# Antibody replacements against a twin-arginine translocation signal protein

The target is a twin-arginine translocation signal domain-containing protein from Alphaproteobacteria.

Target sequence: MTKTQLSRRGFIGATGGALVGAAVMPAALQAAEIPVLHADGIHDDTHALEALFAGRPVQVVRENVVARYENGTVRLINGHYLTSRPVRARSEANVYTGHCTFRVGDGPALPYPELQQLA

The binder is an antibody Fv, with starting sequences: VH: QVQLVQSGAEVKKPGASVKVSCKASGYTSTADLSHWVRQAPGQGLEWMGRIRPYSGETKYAPRLQDRVTMTRDTSTSTVYMELSSLRSEDTAVYYCARQHLPLAPEEPDYLYWGQGTTVTVSS VL: DVVMTQSPLSLPVTLGQPASISCKSSQSLVHTKGYTVLNWFQQRPGQSPRRLIYKLSNRASGVPDRFSGSGSGTDFTLKISRVEAEDVGVYYCMQDRQSPRTFGQGTRLEIK

Co-folded model of the target and the binder:
């Protein structure tokens, strides 16, 4: 709803000039394209983890959670992860974990992620 | 410790629906699963599905997925199972079971059961 | 669905003697991480089920050490080393490898 999305944004563009066309930079463009990594063991983090393993940015929202991709290494510290499937990764990425748990579906909590390697 | 108390026995006609509740008291966790398992008279156990009470996410047995709906009310720590288009073969005792999935890999999980709810579908 | 087949379906046992219940699955229950997702449940007369064994051989909290589970990818055994009167009931194996979770038909244990 928000809706009215429109109403909050439109206030800036009320001047009506073509220059106000740039005022159609709505808040919806900012974070919607970067998946959120919740790392709380409750929200499904499948897509965010898959993005991270592909070297794409993720938005880490929990304090003290580290989730980074550097030079082919995924570093995950202090996170609790629930995914709906094994995390798909294109190659054997190096994975460093500290104080993490990973659960696929209703399976056991493991200290390391289950990966499904893409060919 | 968790205690699970289910709603009382029900008698239904074919074609009706039944909604069974399961209220949890005591310690619960956001990683818990609430399962529903039924047992027809003189028969074995059948897993119907489960819900994550924290998120509301469900998985249903394919044989029942068109007729079963599981929901929850977080404010009362209660999960519900509703079975529609009842048939005589749905006559059973319906159990809820709550699984504490551990957050640490070395910890065991725990499984707690409700007392069961008898549902009778008269033909 | 994974079919779980138990034998025997009826098991009369003399007090103090061992008992053994077999369970076979139609598919391997070994997870890709190497553990086996096979459970055993006990249902005493008039009671809700109770889990005895999870992940093939781990006893659940409060389960006496006279109960043990063993097996391989499709063949599983629950053993009671010395049957006591309180062990009367129906025993079920259950697989948790694939959805839907499925149970064996049950084995009724009775005292001779």
């Amino acid at each position: 709803m928000t809706k009215t999305q429109l109403s909050r944004r439109g206030f800036i563009g009320a001047t009506g000039g073509a220059l106000v066309g740039a005022a159609v930079m709505p808040a919806a463009l900012q974070a919607a394209e970067i998946p959120v990594l919740h790392a709380d063991g409750i929200h499904d983090d499948t897509h965010a983890l898959e993005a991270l393993f592909a070297g794409r940015p993720v938005q880490v929202v929990r304090e003290n959670v580290v989730a980074r991709y550097e030079n082919g290494t995924v570093r995950l510290i202090n996170g609790h992860y629930l995914t709906s499937r094994p995390v798909r990764a294109r190659s054997e990425a190096n994975v460093y974990t500290g104080h993490c748990t990973f659960r696929v579906g209703d399976g056991p909590a493991l200290p390391y992620p289950e990966l499904q390697q893409l060919a | 410790q968790v205690q699970l108390v289910q709603s009382g026995a029900e008698v239904k006609k074919p074609g009706a629906s039944v909604k069974v509740s399961c209220k949890a008291s005591g310690y619960t966790s956001t990683a818990d699963l609430s399962h529903w398992v039924r047992q027809a008279p003189g028969q074995g156990l059948e897993w119907m599905g489960r819900i994550r009470p924290y998120s509301g996410e469900t998985k249903y047995a394919p044989r029942l997925q068109d007729r079963v709906t599981m929901t929850r009310d977080t404010s009362t720590s209660t999960v519900y199972m509703e079975l529609s288009s009842l048939r005589s073969e749905d006559t059973a005792v319906y159990y809820c079971a709550r699984q504490h999935l551990p957050l640490a890999p070395e910890e065991p999980d725990y499984l707690y059961w409700g007392q069961g709810t008898t549902v009778t579908v008269s033909s | 669905d994974v079919v779980m087949t138990q034998s025997p379906l009826s098991l009369p046992v003399t007090l103090g003697q061992p008992a053994s219940i077999s369970c076979k699955s139609s598919q391997s229950l070994v997870h890709t991480k190497g553990y086996t997702v096979l459970n055993w449940f006990q249902q005493r007369p008039g009671q809700s089920p109770r889990r005895l064994i999870y992940k093939l051989s781990n006893r659940a909290s409060g389960v006496p050490d006279r109960f043990s589970g063993s097996g391989s990818g499709t063949d599983f055994t629950l053993k009671i080393s010395r049957v006591e009167a309180e062990d009367v009931g129906v025993y079920y194996c259950m697989q948790d490898r694939q959805s839907p979770r499925t149970f064996g038909q049950g084995t009724r244990l009775e005292i001779k």

The site on the target comprises a loop from Asp40 to His43, strand residues around Leu82 and Arg103, a loop from Gly105 to Pro111, and a partly helical stretch from Glu114 to Leu118. Binder residues carry the label VH or VL, and unlabelled residues belong to the target. Numbering is sequential along each chain.

All structures and outcomes here come from computed predictions of the interface, not from measurements. Each candidate makes one replacement in the parent sequence, the best design so far.

## 1. VL p.His31Tyr

Q: The model cannot place the starting design reliably, so VL His31 in CDR-L1 has no assignable contacts. What does VL p.His31Tyr do?

A: The candidate is far more likely to bind, by the model, and becomes the parent sequence. The tyrosine rests against Pro108, Leu110 and Leu118. Its larger aromatic ring probably covers this nonpolar patch better than the more polar histidine can.

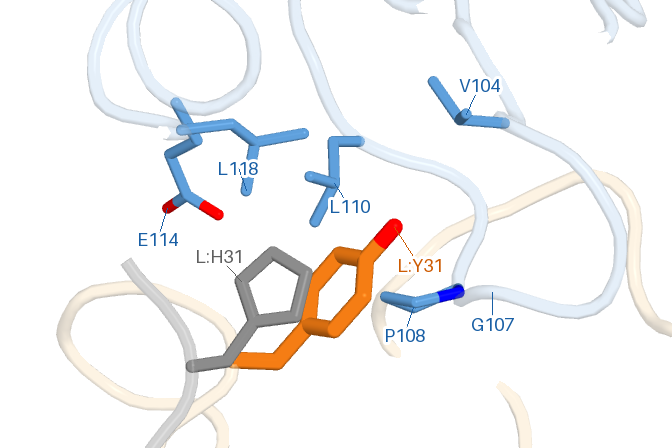
VL p.His31Tyr is shown with the old side chain in gray, the new one in orange, and target residues, including Pro108, Leu110 and Leu118, in blue. Throughout, dashed lines are the polar contacts of just the one model drawn; the description keeps to bonds found in a majority of the models.

## 2. VH p.Arg50Lys

Q: VH Arg50 in CDR-H2 forms a salt bridge with Asp106. How does VH p.Arg50Lys compare?

A: Predicted binding becomes far less likely, and the arginine stays. No reliable pose remains to inspect. Lysine keeps the charge, so the difference may lie in arginine's reach and its flat guanidinium group, which can donate paired hydrogen bonds to a carboxylate.

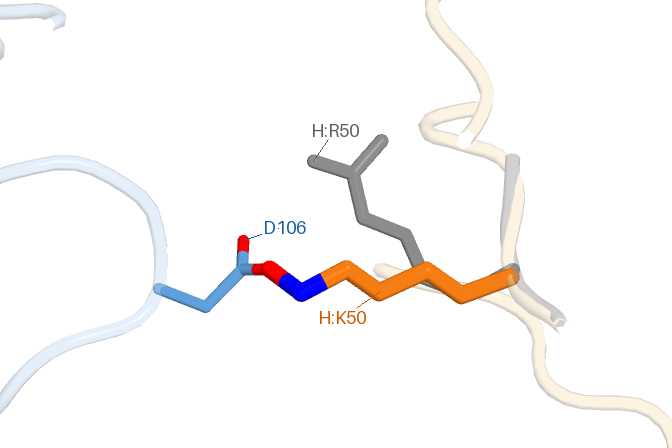
VH p.Arg50Lys is shown with Asp106.

## 3. VH p.Ala31Arg

Q: VH Ala31 in CDR-H1 only grazes Ile42. What follows from VH p.Ala31Arg?

A: The model finds binding about as likely as before, so the parent sequence stands. The arginine just brushes Gly41, while VL Thr32 loses hydrogen bonds to Gln117 and the Glu114 backbone. This position seems too peripheral for a long side chain to add much.

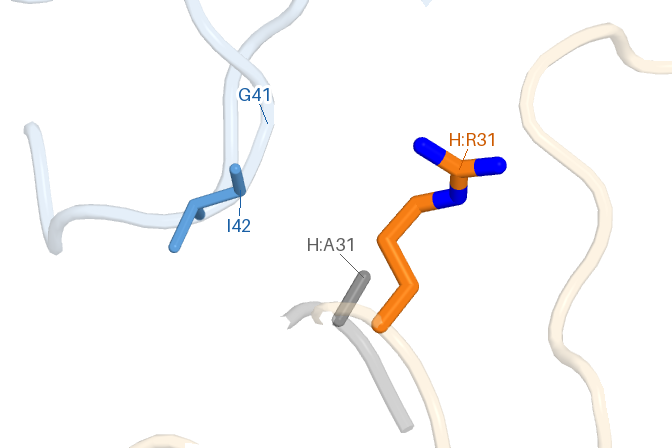
VH p.Ala31Arg appears with Gly41 and Ile42.

## 4. VH p.Thr30Asp

Q: VH Thr30 in CDR-H1 lies against Ile42. How does VH p.Thr30Asp fare?

A: By the model, this candidate is more likely to bind, and the replacement is carried forward. The aspartate also lies against Ile42, and VL Thr32 gives up its hydrogen bond to the Glu114 backbone. These contacts do not explain the gain.

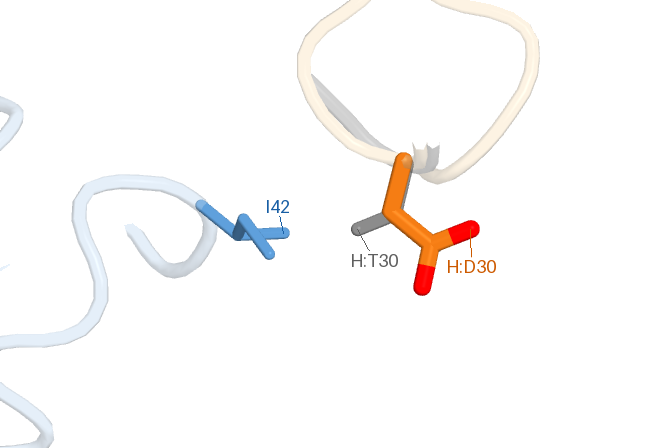
VH p.Thr30Asp is drawn with Ile42.

## 5. VH p.Pro105Arg

Q: VH Pro105 in CDR-H3 contacts Ala109. What is the effect of VH p.Pro105Arg?

A: The predicted likelihood of binding hardly moves, and the proline is kept. The arginine meets Glu114 and forms a salt bridge with it, but the bridge between VL Arg101 and Asp106 disappears. One ion pair may simply offset the other.

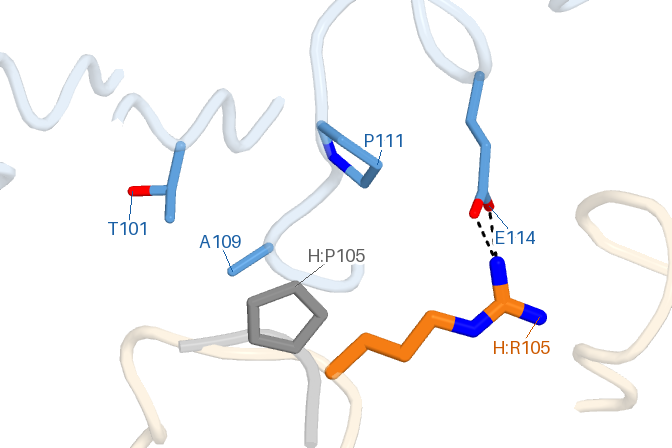
VH p.Pro105Arg is shown with Thr101, Ala109, Pro111 and Glu114.

## 6. VH p.Leu101Trp

Q: VH Leu101 in CDR-H3 leans on Arg103. What happens with VH p.Leu101Trp?

A: Binding is less likely in the model, so the leucine remains. The tryptophan touches both Arg103 and Ala109, VH Lys59 gains a salt bridge with Asp106, and VL Thr32 and VL Lys33 pick up contacts with Gln117. However, VH Arg52 leaves Leu82, and VH Pro102 loses its backbone hydrogen bond to Arg103. The bulky ring plausibly shifts the loop, at a cost the added contacts do not repay.

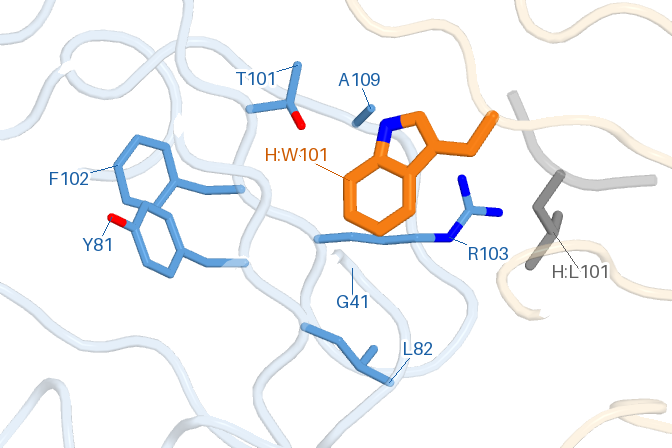
VH p.Leu101Trp appears with target residues including Leu82, Arg103 and Ala109.

## 7. VL p.Gly34Arg

Q: VL Gly34 in CDR-L1 makes no consistent contact with the target. What does VL p.Gly34Arg change?

A: It makes the design more likely to bind, by the model, and enters the parent sequence. The arginine lies against Glu114 and forms a salt bridge with it. Nearby, VL Thr32 gains a hydrogen bond to Glu114 and a contact with Gln117, and the VL Lys33 backbone hydrogen-bonds to Gln117. A polar side chain in place of flexible glycine may steady this loop against the target helix.

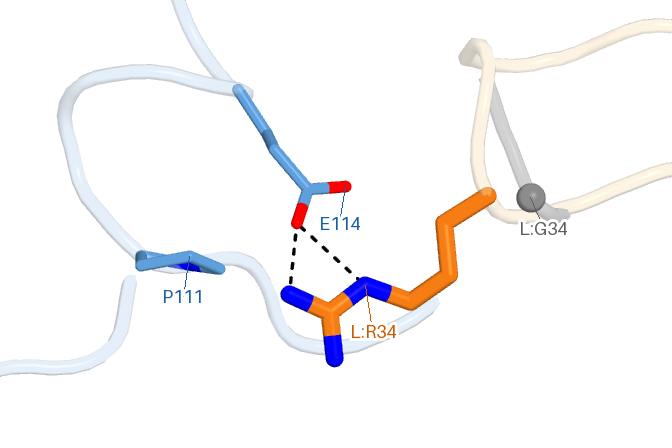
VL p.Gly34Arg is drawn with Pro111 and Glu114.

## 8. VL p.Tyr31Lys

Q: VL Tyr31 covers Pro108, Leu110 and Leu118. How does the design respond to VL p.Tyr31Lys?

A: The model rates it far less likely to bind, and the tyrosine is retained. The lysine instead contacts Glu114, forming a salt bridge. VH Arg50 gains packing against Asp106, but VL Thr32 loses its contacts with Leu110, Glu114 and Gln117. An extra ion pair apparently cannot substitute for a ring over the nonpolar patch.

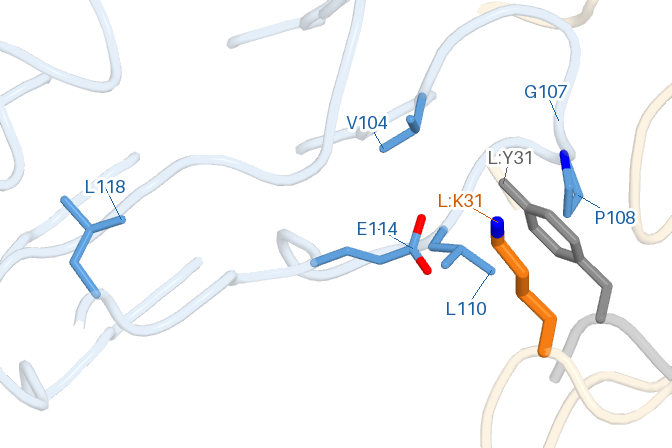
VL p.Tyr31Lys is shown with target residues including Pro108, Leu110, Glu114 and Leu118.

## 9. VH p.Asp30Asn

Q: VH Asp30 sits against Ile42. What comes of removing its charge with VH p.Asp30Asn?

A: Candidate and parent sequence are about equally likely to bind, by the model, and the aspartate stays. Asparagine keeps the Ile42 contact. The earlier gain over threonine may therefore reflect the shape that aspartate and asparagine share more than negative charge.

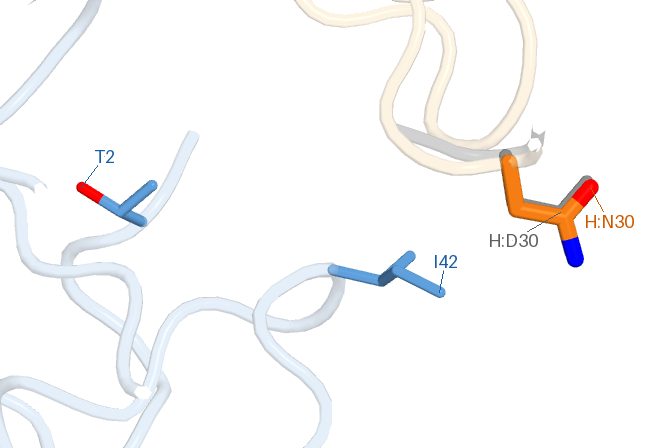
VH p.Asp30Asn appears with Thr2 and Ile42.

## 10. VH p.Leu101Ile

Q: VH Leu101 rests on Arg103. How does its isomer fare in VH p.Leu101Ile?

A: This candidate is predicted to be less likely to bind and is set aside. Isoleucine still touches Arg103, and VL Thr32 adds packing against Glu114. However, VH Arg52 now lies near the similarly charged Arg103, and the backbone hydrogen bond from VH Pro102 to Arg103 is lost. Tryptophan costs the same bond, which suggests that leucine's shape helps position the neighbouring backbone.

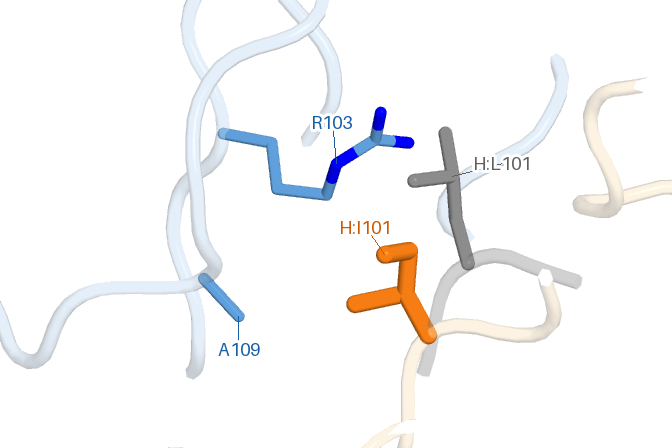
VH p.Leu101Ile is drawn with Arg103 and Ala109.

## 11. VL p.Arg34Asn

Q: VL Arg34 meets Glu114 through packing and a salt bridge. What does VL p.Arg34Asn do?

A: The modelled chance of binding is essentially unchanged, so the arginine is kept. Asparagine touches Glu114 and hydrogen-bonds to it, and VL Thr32 also settles against that residue. A neutral hydrogen bond seems to serve about as well as the salt bridge.

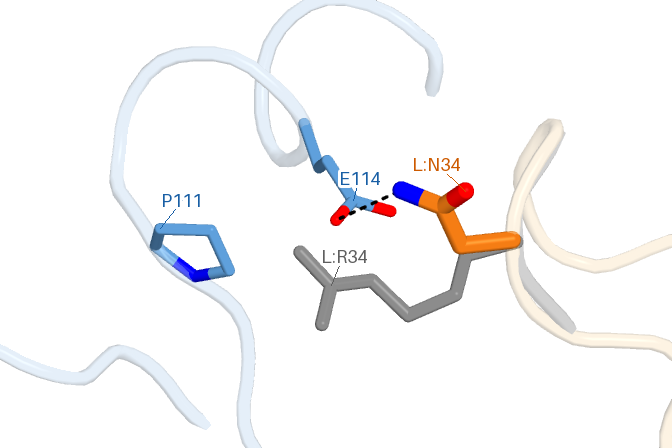
VL p.Arg34Asn is shown with Pro111 and Glu114.

## 12. VH p.Ser29Phe

Q: VH Ser29 in CDR-H1 has no lasting contact with the target. What follows from VH p.Ser29Phe?

A: By the model, binding is about as likely as before, and the serine remains. Phenylalanine finds no regular partner either, so its added nonpolar surface presumably goes unused.

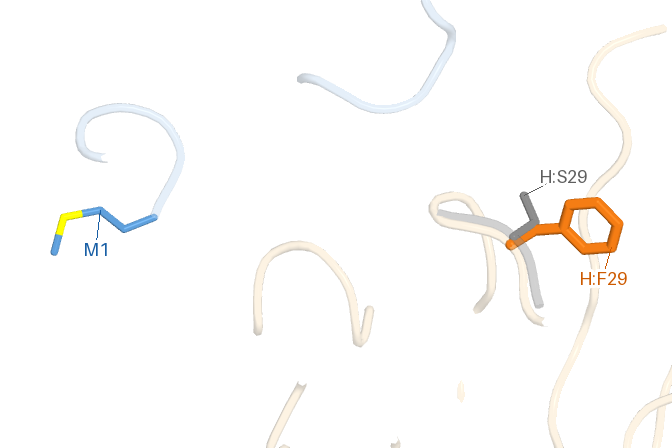
VH p.Ser29Phe appears with Met1.

## 13. VH p.Tyr27Trp

Q: VH Tyr27, also in CDR-H1, does not consistently touch the target. What is the effect of VH p.Tyr27Trp?

A: The parent sequence stands, with the candidate about as likely to bind in the model. The larger ring also makes no stable contact, probably because the position lies outside the interface.

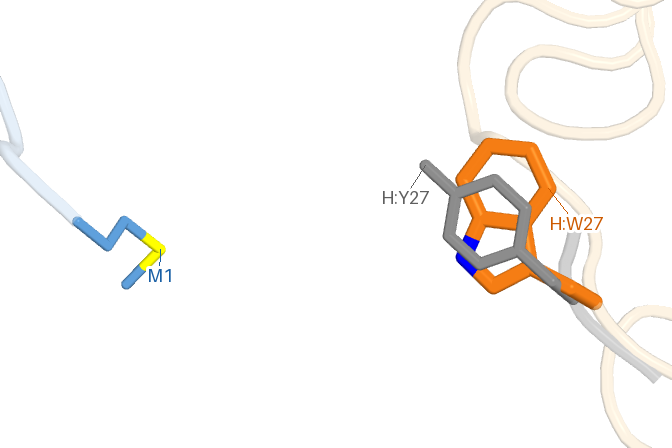
VH p.Tyr27Trp is drawn with Met1.

## 14. VH p.Tyr27Glu

Q: VH p.Tyr27Glu puts an acid in place of the same tyrosine, which has no regular target partner. How does it compare?

A: Predicted binding is neither clearly more nor less likely, and the tyrosine stays. Glutamate likewise forms no lasting contact. Tolerance of both a large ring and a charge suggests that the interface depends little on this side chain.

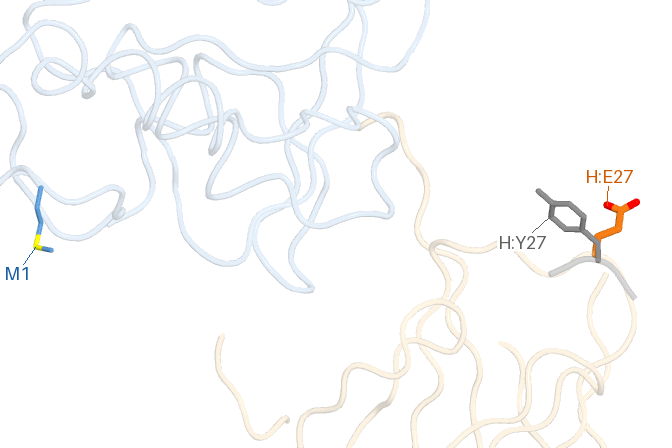
VH p.Tyr27Glu is shown with Met1.

## 15. VL p.Arg34Ser

Q: VL Arg34 lies against Glu114 and pairs with its charge. What happens with VL p.Arg34Ser?

A: The model sees a similar likelihood of binding, and the arginine is retained. Serine hydrogen-bonds to Glu114, while VL Thr32 gains packing there. Arginine, asparagine and serine all make a polar contact with Glu114, which appears to matter more than length or charge.

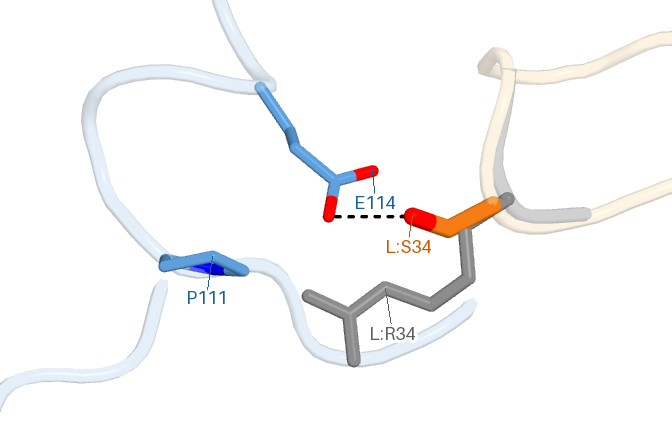
VL p.Arg34Ser appears with Pro111 and Glu114.

## The resulting design

The best design combines VL p.His31Tyr, VH p.Thr30Asp and VL p.Gly34Arg. By the model, it is far more likely to bind than the starting design, and its interface is predicted with confidence.

Final sequences: VH: QVQLVQSGAEVKKPGASVKVSCKASGYTSDADLSHWVRQAPGQGLEWMGRIRPYSGETKYAPRLQDRVTMTRDTSTSTVYMELSSLRSEDTAVYYCARQHLPLAPEEPDYLYWGQGTTVTVSS VL: DVVMTQSPLSLPVTLGQPASISCKSSQSLVYTKRYTVLNWFQQRPGQSPRRLIYKLSNRASGVPDRFSGSGSGTDFTLKISRVEAEDVGVYYCMQDRQSPRTFGQGTRLEIK

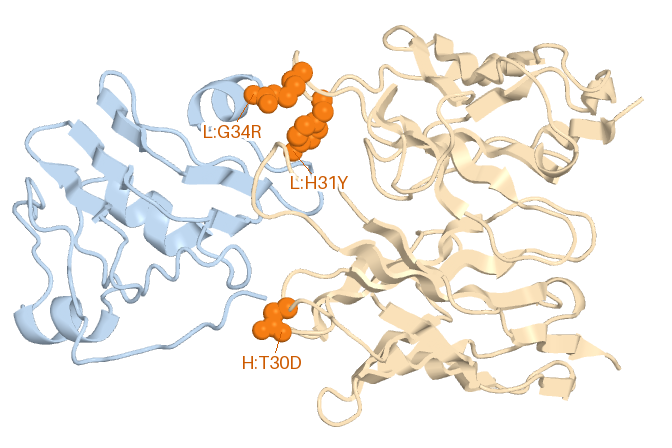
The whole final complex shows the target in pale blue, the binder in pale orange, and side chains that differ from the start as orange spheres.

## What this target wants from a binder

The predictions most strongly favor tyrosine at VL position 31, over Pro108, Leu110 and Leu118, and arginine at VH position 50, paired with Asp106. VL Tyr35 shares the nonpolar patch, and VH Arg52 and VL Arg101 also form salt bridges with Asp106, although no candidate tests these three.

In CDR-H3, the predictions favor VH Leu101 against Arg103, alongside backbone hydrogen bonds from VH Pro102 to Arg103 and from VH Leu103 to Thr101. They also favor a polar side chain at VL position 34 that can bond to Glu114, and aspartate or asparagine at VH position 30 beside Ile42. The replacements tried at VH positions 27, 29, 31 and 105 make little predicted difference.

The choices to avoid, by the model, are histidine or lysine at VL position 31, lysine at VH position 50, and tryptophan or isoleucine at VH position 101. Keeping a residue's charge or size does not guarantee a similar prediction, and a new salt bridge may not help when established contacts are lost with it.